The binder covered a surface of a WhiB family transcriptional regulator where helices meet the loops of the N-terminal region and a loop further along the chain. Aromatic and aliphatic side chains lie there among prolines and a few charged residues. The binder was a 122-residue nanobody, numbered here sequentially along its chain and not by an antibody scheme.

Target sequence: MSGNRTGIPQPPMFIAADHRIPFPHTNQPLRCRTEPNLFALEDIHNTGKDPRAREKALVKAKHACSGCPIVNGCLKWALANPDLTRTGVWAATTARDRKQLRKQLVTRLGDDWIGVVAEQDRRHRERQQAARVLPPTIREQALARLERESIPTRPAPYDRWKEPITPQQAASNRHVLQLVASGKAA

Starting nanobody: EVQLVESGGGLVQPGGSLTLSCAASGSDSFLLQSAWYRQAPGKKRELVAGIDFGDVKEYMDSVKGRFTISRDNAKNSVYLQMNSLRAEDTAVYYCAALFIGSPPDSRPTTYWGQGTLVTVSS

Predicted structure:
């Protein structure tokens, strides 16, 4: 039940982005910035639109994202911000693709998967800093491998999602990542 | 840095029409969401219409069927077509837009225009 909201306007369309997952930065030109309409899919219920032209544009947008230098960060951000990415092509994914990917993230990492991913990003930065001084430890190498296996790193057309992970592997990954995220696995 | 400039306001008779424009300048950022808000004298600012990157539109109940929001992503511009204007639509109209990629902070950032006055009077 909502709190006391007398006189409050309708909720603003602008929902704040999840601050734990920043949008990635690049100095390289991006196709979505120069041709934004290619990535802004119109509602399929818009009458008069040529379905074949729309399908061609979708394929073209997905292909452009496959070469994008920030594709992995873009995917992460779009998955973390469903209300800001309800439509459009993000990191070569449609809204339907992202709905499926979020289900897989919950399965692999739990309900607070955003918190887990944010903590993994922090640990990754720390490992990079440490690697300038010393070779990574066996534990650090194992953690980096688990991160690679647990979080989507590439959208279509490279379909990493068809690589199998067993339920046992998923549960093990969740347990290890939860321990590391909580700070209990020293 | 992004600046939003509204235009198209003015004095109009009831039943008339106006088109408001909102143009972004100085930005290499990606325009994710845009909205028009309005504030009448002595009243709180309220959302009038919003539009996202994928052309999904939202309207307050009292303007549905009379107002149309649209965007031109290539120009980073947003428009509000206001038809069948009423005295109650008199307000200062503000454009707001959410952009991605404003270095050095990667967070999406919302910018506001200075407003354009719409007066509906006989």
């Amino acid at each position: 039940m909502s709190g006391n909201r007398t006189g409050i306007p309708q909720p603003p369309m602008f929902i704040a982005a999840d601050h734990r997952i920043p949008f990635p930065h690049t100095n390289q030109p991006l196709r979505c910035r120069t041709e934004p309409n290619l990535f802004a899919l119109e509602d399929i219920h818009n009458t008069g639109k040529d379905p074949r032209a729309r399908e061609k544009a979708l394929v073209k947008a997905k292909h452009a994202c496959s070469g994008c230098p920030i594709v992995n960060g873009c995917l992460k951000w779009a998955l973390a911000n469903p209300d800001l990415t309800r439509t459009g092509v993000w990191a070569a994914t449609t809204a339907r693709d992202r709905k499926q990917l979020r289900k897989q993230l919950v399965t692999r990492l739990g309900d607070d998967w955003i918190g887990v991913v944010a903590e993994q990003d922090r640990r990754h930065r720390e490992r990079q800093q440490a690697a300038r001084v010393l070779p990574p430890t066996i534990r650090e190498q194992a953690l980096a491998r688990l991160e690679r296996e647990s979080i989507p790193t590439r959208p279509a057309p490279y379909d990493r999602w068809k690589e199998p992970i067993t339920p046992q592997q998923a549960a093990s990954n969740r347990h290890v990542l939860q321990l590391v995220a909580s700070g209990k696995a020293a | 840095e992004v600046q939003l400039v509204e235009s198209g306001g003015g004095l109009v008779q009831p039943g008339g029409s106006l088109t408001l424009s909102c143009a972004a300048s100085g930005s290499d950022s990606f325009l994710l969401q845009s909205a028009w808000y309005r504030q009448a004298p002595g009243k709180k600012r309220e959302l009038v219409a919003g539009i996202d990157f994928g052309d999904v539109k939202e309207y307050m109940d009292s303007v549905k069927g009379r107002f149309t929001i649209s965007r031109d992503n290539a120009k980073n511009s947003v428009y509000l077509q206001m038809n069948s204007l009423r005295a109650e639509d008199t307000a200062v109209y503000y454009c707001a837009a959410l952009f991605i990629g404003s270095p050095p902070d990667s967070r999406p950032t919302t910018y506001w225009g200075q407003g354009t006055l719409v007066t509906v009077s006989s």

All structures and binding changes described here were computed, and none was observed in an experiment. Each variant put one substitution into the reference, meaning the best design up to that point, which at first was the starting nanobody.

Computationally, the binder carrying p.Ser106Gly in CDR3 bound more favorably than the reference. Serine had rested against target Phe23, whereas glycine only grazed Phe23 and His25, and binder Tyr37 gained a contact with target Pro11. Glycine's backbone freedom may have let the loop settle more comfortably. This variant became the reference.

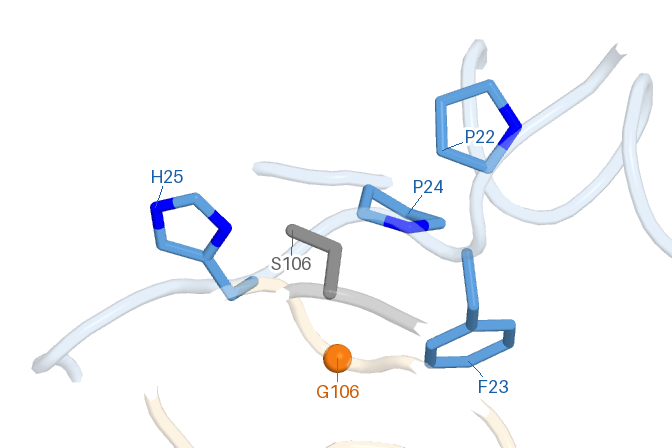
The p.Ser106Gly site beside target Phe23 and His25, with the old side chain in gray, the new residue in orange and target residues in blue. The close-ups each come from a single predicted structure, whose polar contacts are dashed; the discussion ignores those that don't recur across predictions.

With p.Leu98Tyr in CDR3, the modelled complex seemed more loosely bound. Tyrosine kept leucine's contact with target Phe14, reached Leu84 and hydrogen-bonded to the Ala17 backbone. Binder Gln33 also gained contacts, but the hydrogen bond from binder Asn73 to target Asn37 disappeared. Accommodating the ring may have cost more than the new contacts returned, and leucine stayed.

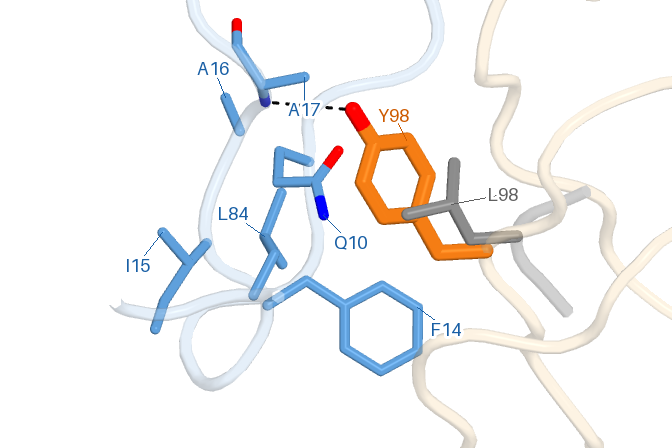
The p.Leu98Tyr substitution with target Phe14, Ala17 and Leu84.

For p.Phe53Tyr in CDR2, the prediction was weaker binding than the reference. Phenylalanine had lain against target Pro36, Phe39 and Ala40. Tyrosine kept Ala40 and hydrogen-bonded to the Pro36 backbone but gave up the other packing, while binder Ala35 lost target Phe14. This nonpolar patch probably accommodated the hydroxyl poorly.

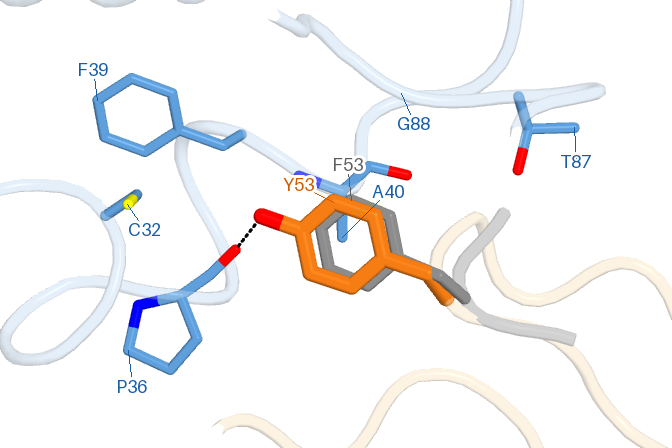
Target Pro36, Phe39 and Ala40 around p.Phe53Tyr.

In the calculations, the binder carrying p.Ile100Phe in CDR3 bound far less favorably than the reference. Isoleucine had nestled among target Phe23, Trp77 and Trp90. The variant could not be placed reliably, so its contacts were unknown, but a rigid ring may have been too large for this aromatic cluster.

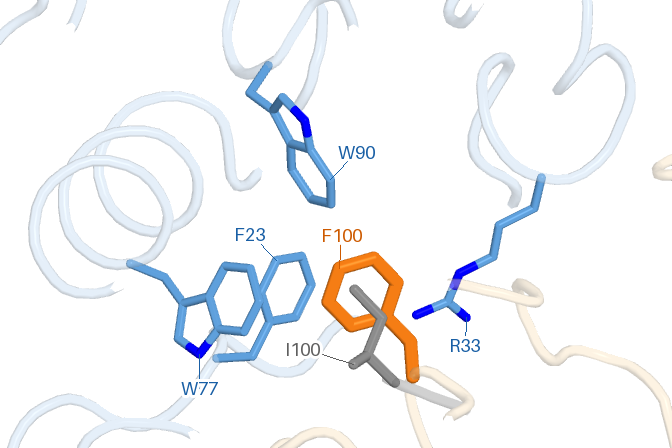
The p.Ile100Phe substitution with target Phe23, Trp77 and Trp90.

With p.Asp28Met in CDR1, the predicted complex seemed about as tightly bound as before, and the reference stood. Both residues only brushed target Arg33, suggesting that aspartate's charge contributed little there. Binder Tyr37 lost its contact with target Pro11 at no evident cost.

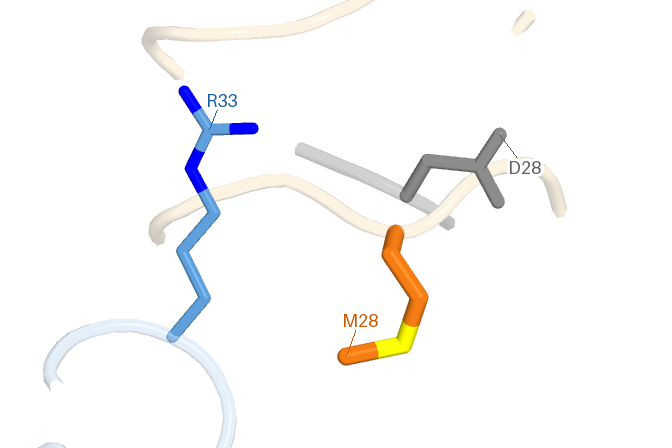
Target Arg33 beside p.Asp28Met.

The prediction for p.Glu58Tyr in CDR2 was improved binding. Glutamate had leaned on target Pro12, while tyrosine lay against Gln10, and binder Tyr37 again let go of target Pro11. A broad, uncharged ring may have suited this N-terminal stretch better than a carboxylate. The substitution joined p.Ser106Gly in the reference.

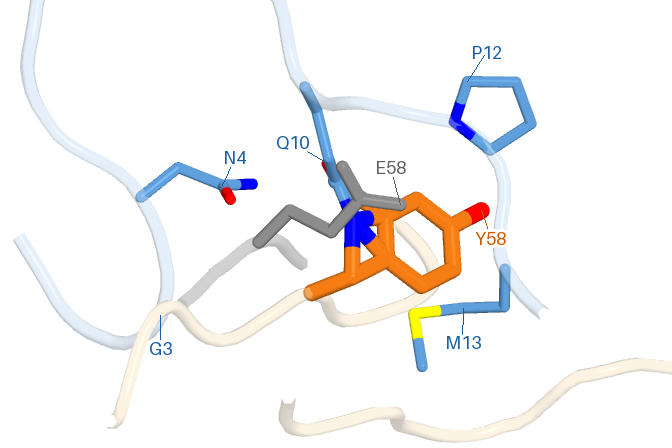
The p.Glu58Tyr substitution with target Gln10, Pro12 and Met13.

Computationally, the binder carrying p.Lys57Thr in CDR2 bound comparably to the new reference. Neither side chain made lasting contact with the target, which probably explained why removing the charge mattered so little. Lysine was retained.

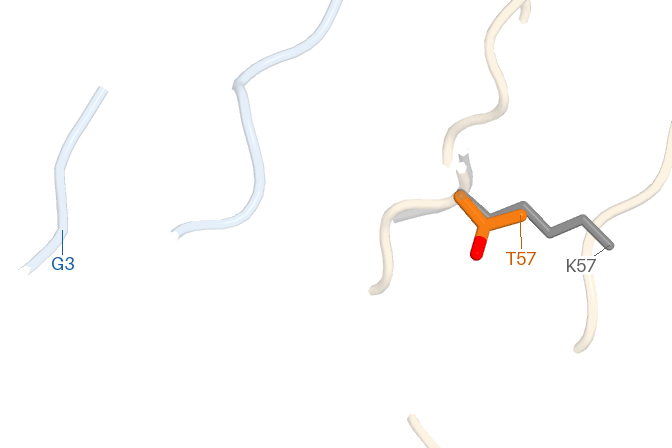
The p.Lys57Thr site with target Gly3.

With p.Ser34Thr in CDR1, the modelled complex seemed no tighter or looser. Serine and threonine alike sat at the fringe of target Met13 and Phe14, so the added methyl group apparently found nothing useful to fill. It was not carried forward.

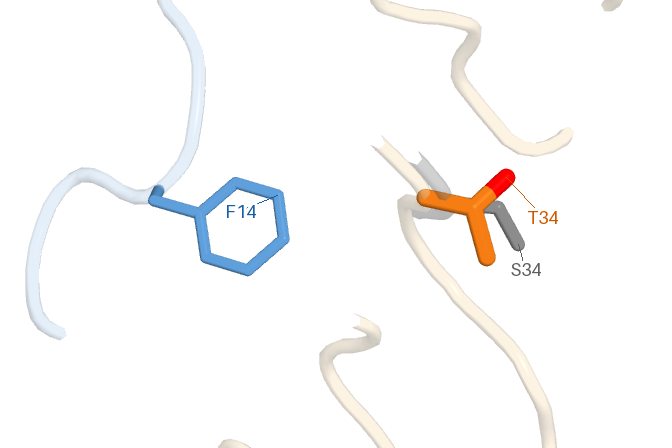
Target Phe14 near p.Ser34Thr.

For p.Gly54His in CDR2, predicted binding fell far below that of the reference. The glycine backbone had hydrogen-bonded to target Thr87, and with histidine no dependable binding arrangement emerged. Such a close backbone approach may have left little room for a side chain.

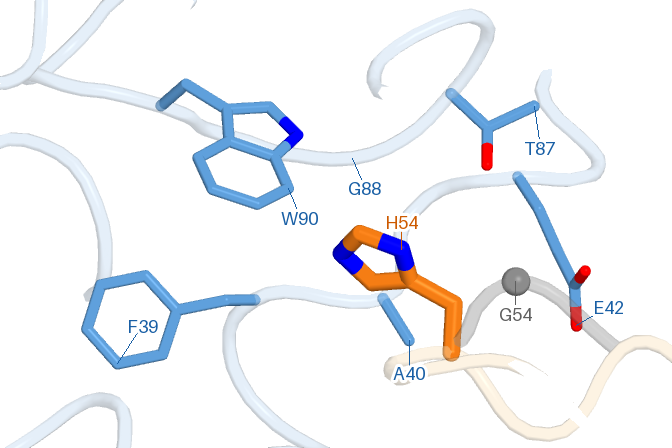
The p.Gly54His substitution with target Phe39, Ala40 and Thr87.

The binder carrying p.Gly54Leu at the same position was computed to bind less favorably than the reference. Leucine lost the bond to target Thr87 and, as the binder shifted, took over target Phe39 and Ala40 from binder Phe53, which moved onto target Trp90. Binder Gly101 gained a backbone hydrogen bond to target His25, but binder Asn73 lost its bond to target Asn37. A side chain here seemed to compete with its own neighbor, and glycine stayed.

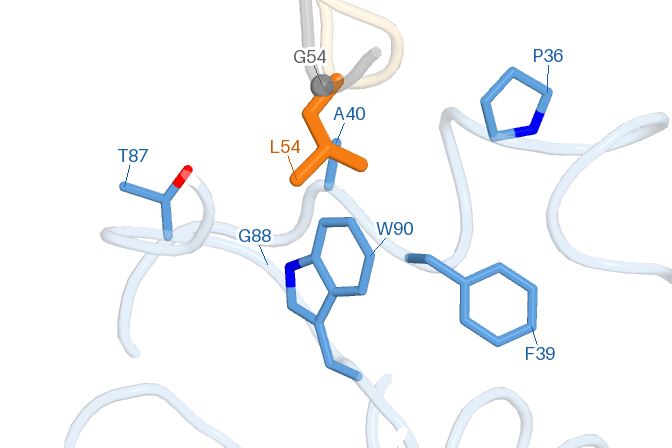
The p.Gly54Leu substitution with target Phe39, Ala40 and Thr87, with the old binder laid onto the new pose.

With p.Pro108Tyr in CDR3, the complex was predicted to be much more loosely bound. Proline had sat against target Trp77, whereas the tyrosine variant yielded no trustworthy structure of the complex. Lost loop rigidity, added bulk or both could have been responsible.

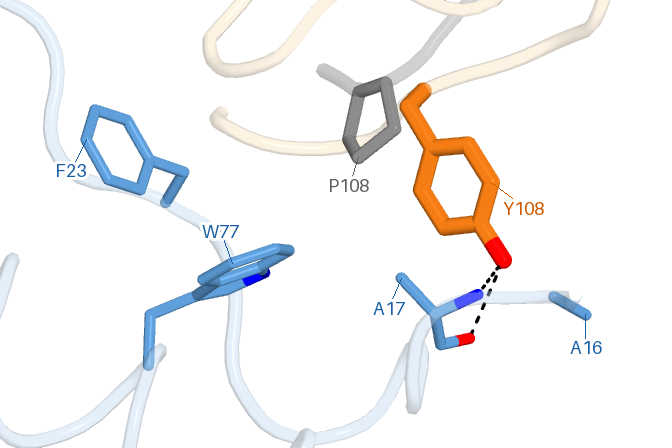
Target Ala17, Phe23 and Trp77 around p.Pro108Tyr.

The prediction for p.Phe53Ala in CDR2 was greatly weakened binding. In a shifted pose, alanine touched target Leu84 instead of Pro36, Phe39 and Ala40. Binder Gln33 gained contacts and binder Phe30 traded target Trp90 for Cys32, but binder Leu47 lost target Met13 and binder Asn73 lost its hydrogen bond. The ring had apparently helped to position the whole nanobody.

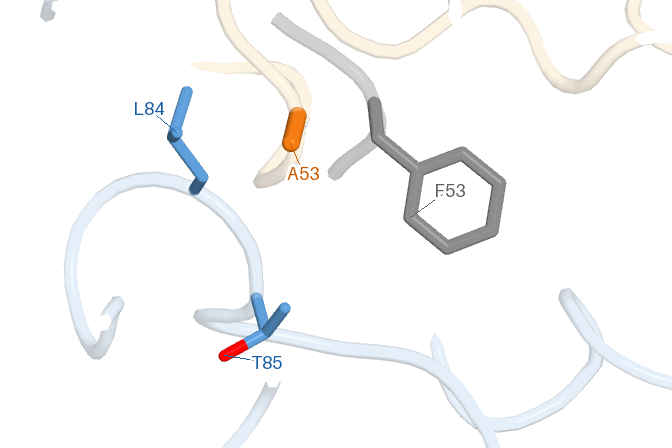
The p.Phe53Ala substitution with target Leu84 and Thr85, with the old binder superimposed on the new pose.

Computationally, the binder carrying p.Leu98Met in CDR3 bound about as well as the reference, which was kept. Methionine met target Phe14 just as leucine had. Together with the tyrosine result, this suggested a preference for a medium-sized nonpolar side chain.

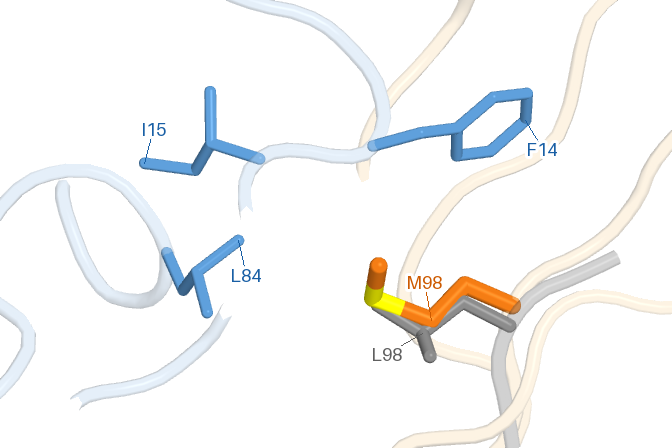
Target Phe14, Ile15 and Leu84 around p.Leu98Met.

With p.Phe53Val in CDR2, the modelled complex seemed far more loosely bound. Its geometry was too uncertain for contacts to be assigned. Valine is hydrophobic but short and branched, and probably could not replace the ring across target Pro36, Phe39 and Ala40.

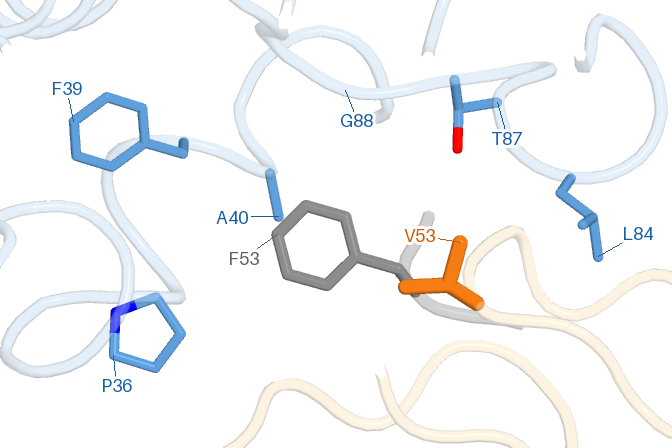
The p.Phe53Val substitution with target Pro36, Phe39 and Ala40.

For p.Phe53Asn, predicted binding weakened relative to the reference. The nanobody adopted a different pose, in which asparagine hydrogen-bonded to the backbone of target Leu84 and no longer covered the ring's helical patch. That bond may have offered partial compensation, but phenylalanine was retained.

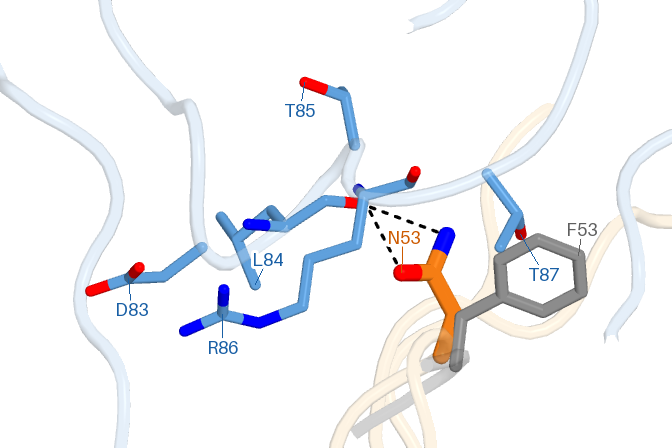
The p.Phe53Asn substitution with target Asp83 through Thr87, with the old binder overlaid on the new pose.

In the calculations, the binder carrying p.Asp52Ile in CDR2 bound more favorably than the reference. Aspartate had scarcely reached target Thr87, whereas isoleucine settled against Leu84 as the pose shifted. Binder Gln33 moved its hydrogen bond from the backbone of target Phe14 to that of Ile15 and packed against Ile15 and Leu84, while binder Phe30 left target Trp90. Replacing a charge with a nonpolar partner for Leu84 plausibly drove the gain. This variant became the reference.

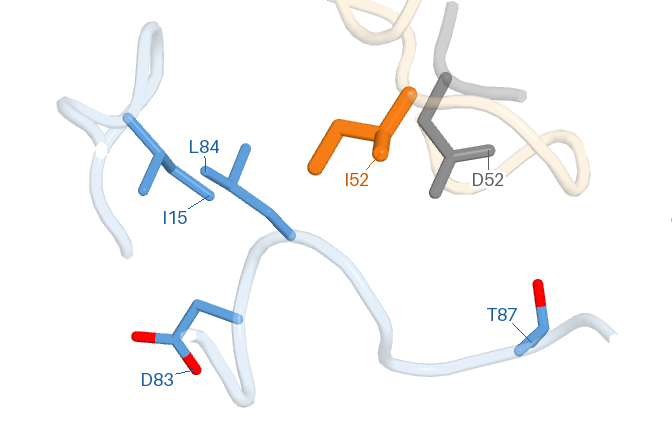
Target Ile15, Leu84 and Thr87 around p.Asp52Ile.

With p.Phe53Ile next door, the predicted complex seemed much looser than that reference. Isoleucine kept target Ala40 and made a backbone hydrogen bond to Thr87, but lost Pro36 and Phe39. Hydrophobicity without the ring's reach and flat face appeared insufficient.

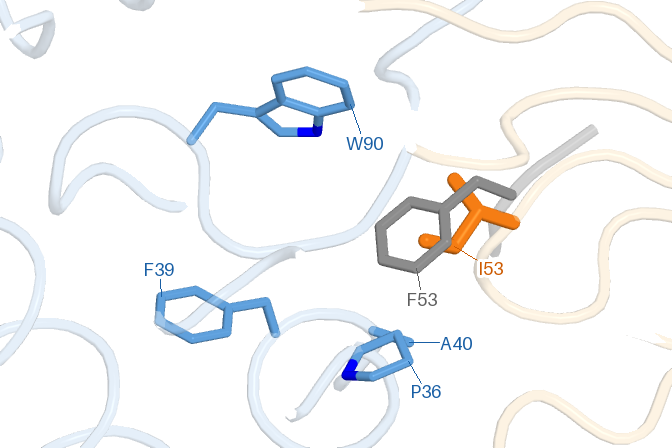
The p.Phe53Ile substitution with target Pro36, Phe39 and Ala40.

The best design of the series combined p.Asp52Ile, p.Glu58Tyr and p.Ser106Gly. Its predicted binding was far better than that of the starting nanobody, and its interface was modelled with confidence.

Final nanobody: EVQLVESGGGLVQPGGSLTLSCAASGSDSFLLQSAWYRQAPGKKRELVAGIIFGDVKYYMDSVKGRFTISRDNAKNSVYLQMNSLRAEDTAVYYCAALFIGSPPDGRPTTYWGQGTLVTVSS

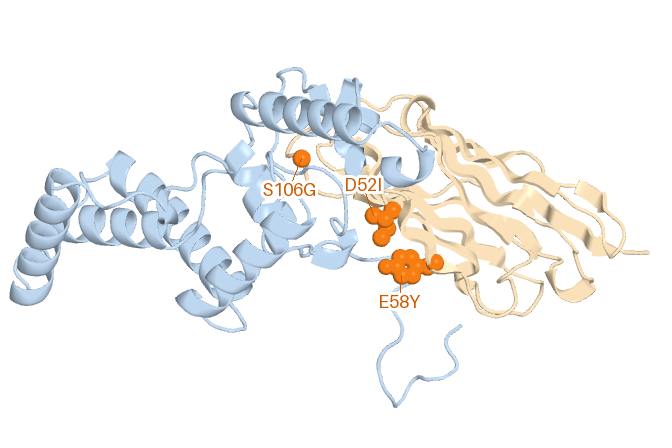
The whole final complex, with the target in pale blue, the binder in pale orange and side chains that differ from the start as orange spheres.

The predictions favored a binder with closely fitted nonpolar anchors: Phe53 across target Pro36, Phe39 and Ala40, Ile100 among target Phe23, Trp77 and Trp90, and Pro108 against target Trp77. Around these, they preferred glycine at binder positions 54 and 106, isoleucine over aspartate at 52, tyrosine over glutamate at 58, and leucine or methionine at 98. In the final model, binder Gln33, Ala35, Tyr37 and Leu47 also surrounded target Phe14, and binder Asn73 hydrogen-bonded to target Asn37, although none of these positions was varied. The substitutions tried at binder positions 28, 34 and 57 made little difference. The predictions argued against larger aromatic residues at 98, 100 and 108, against bulk at 54, and against every replacement tried for Phe53, even those that brought a new hydrogen bond.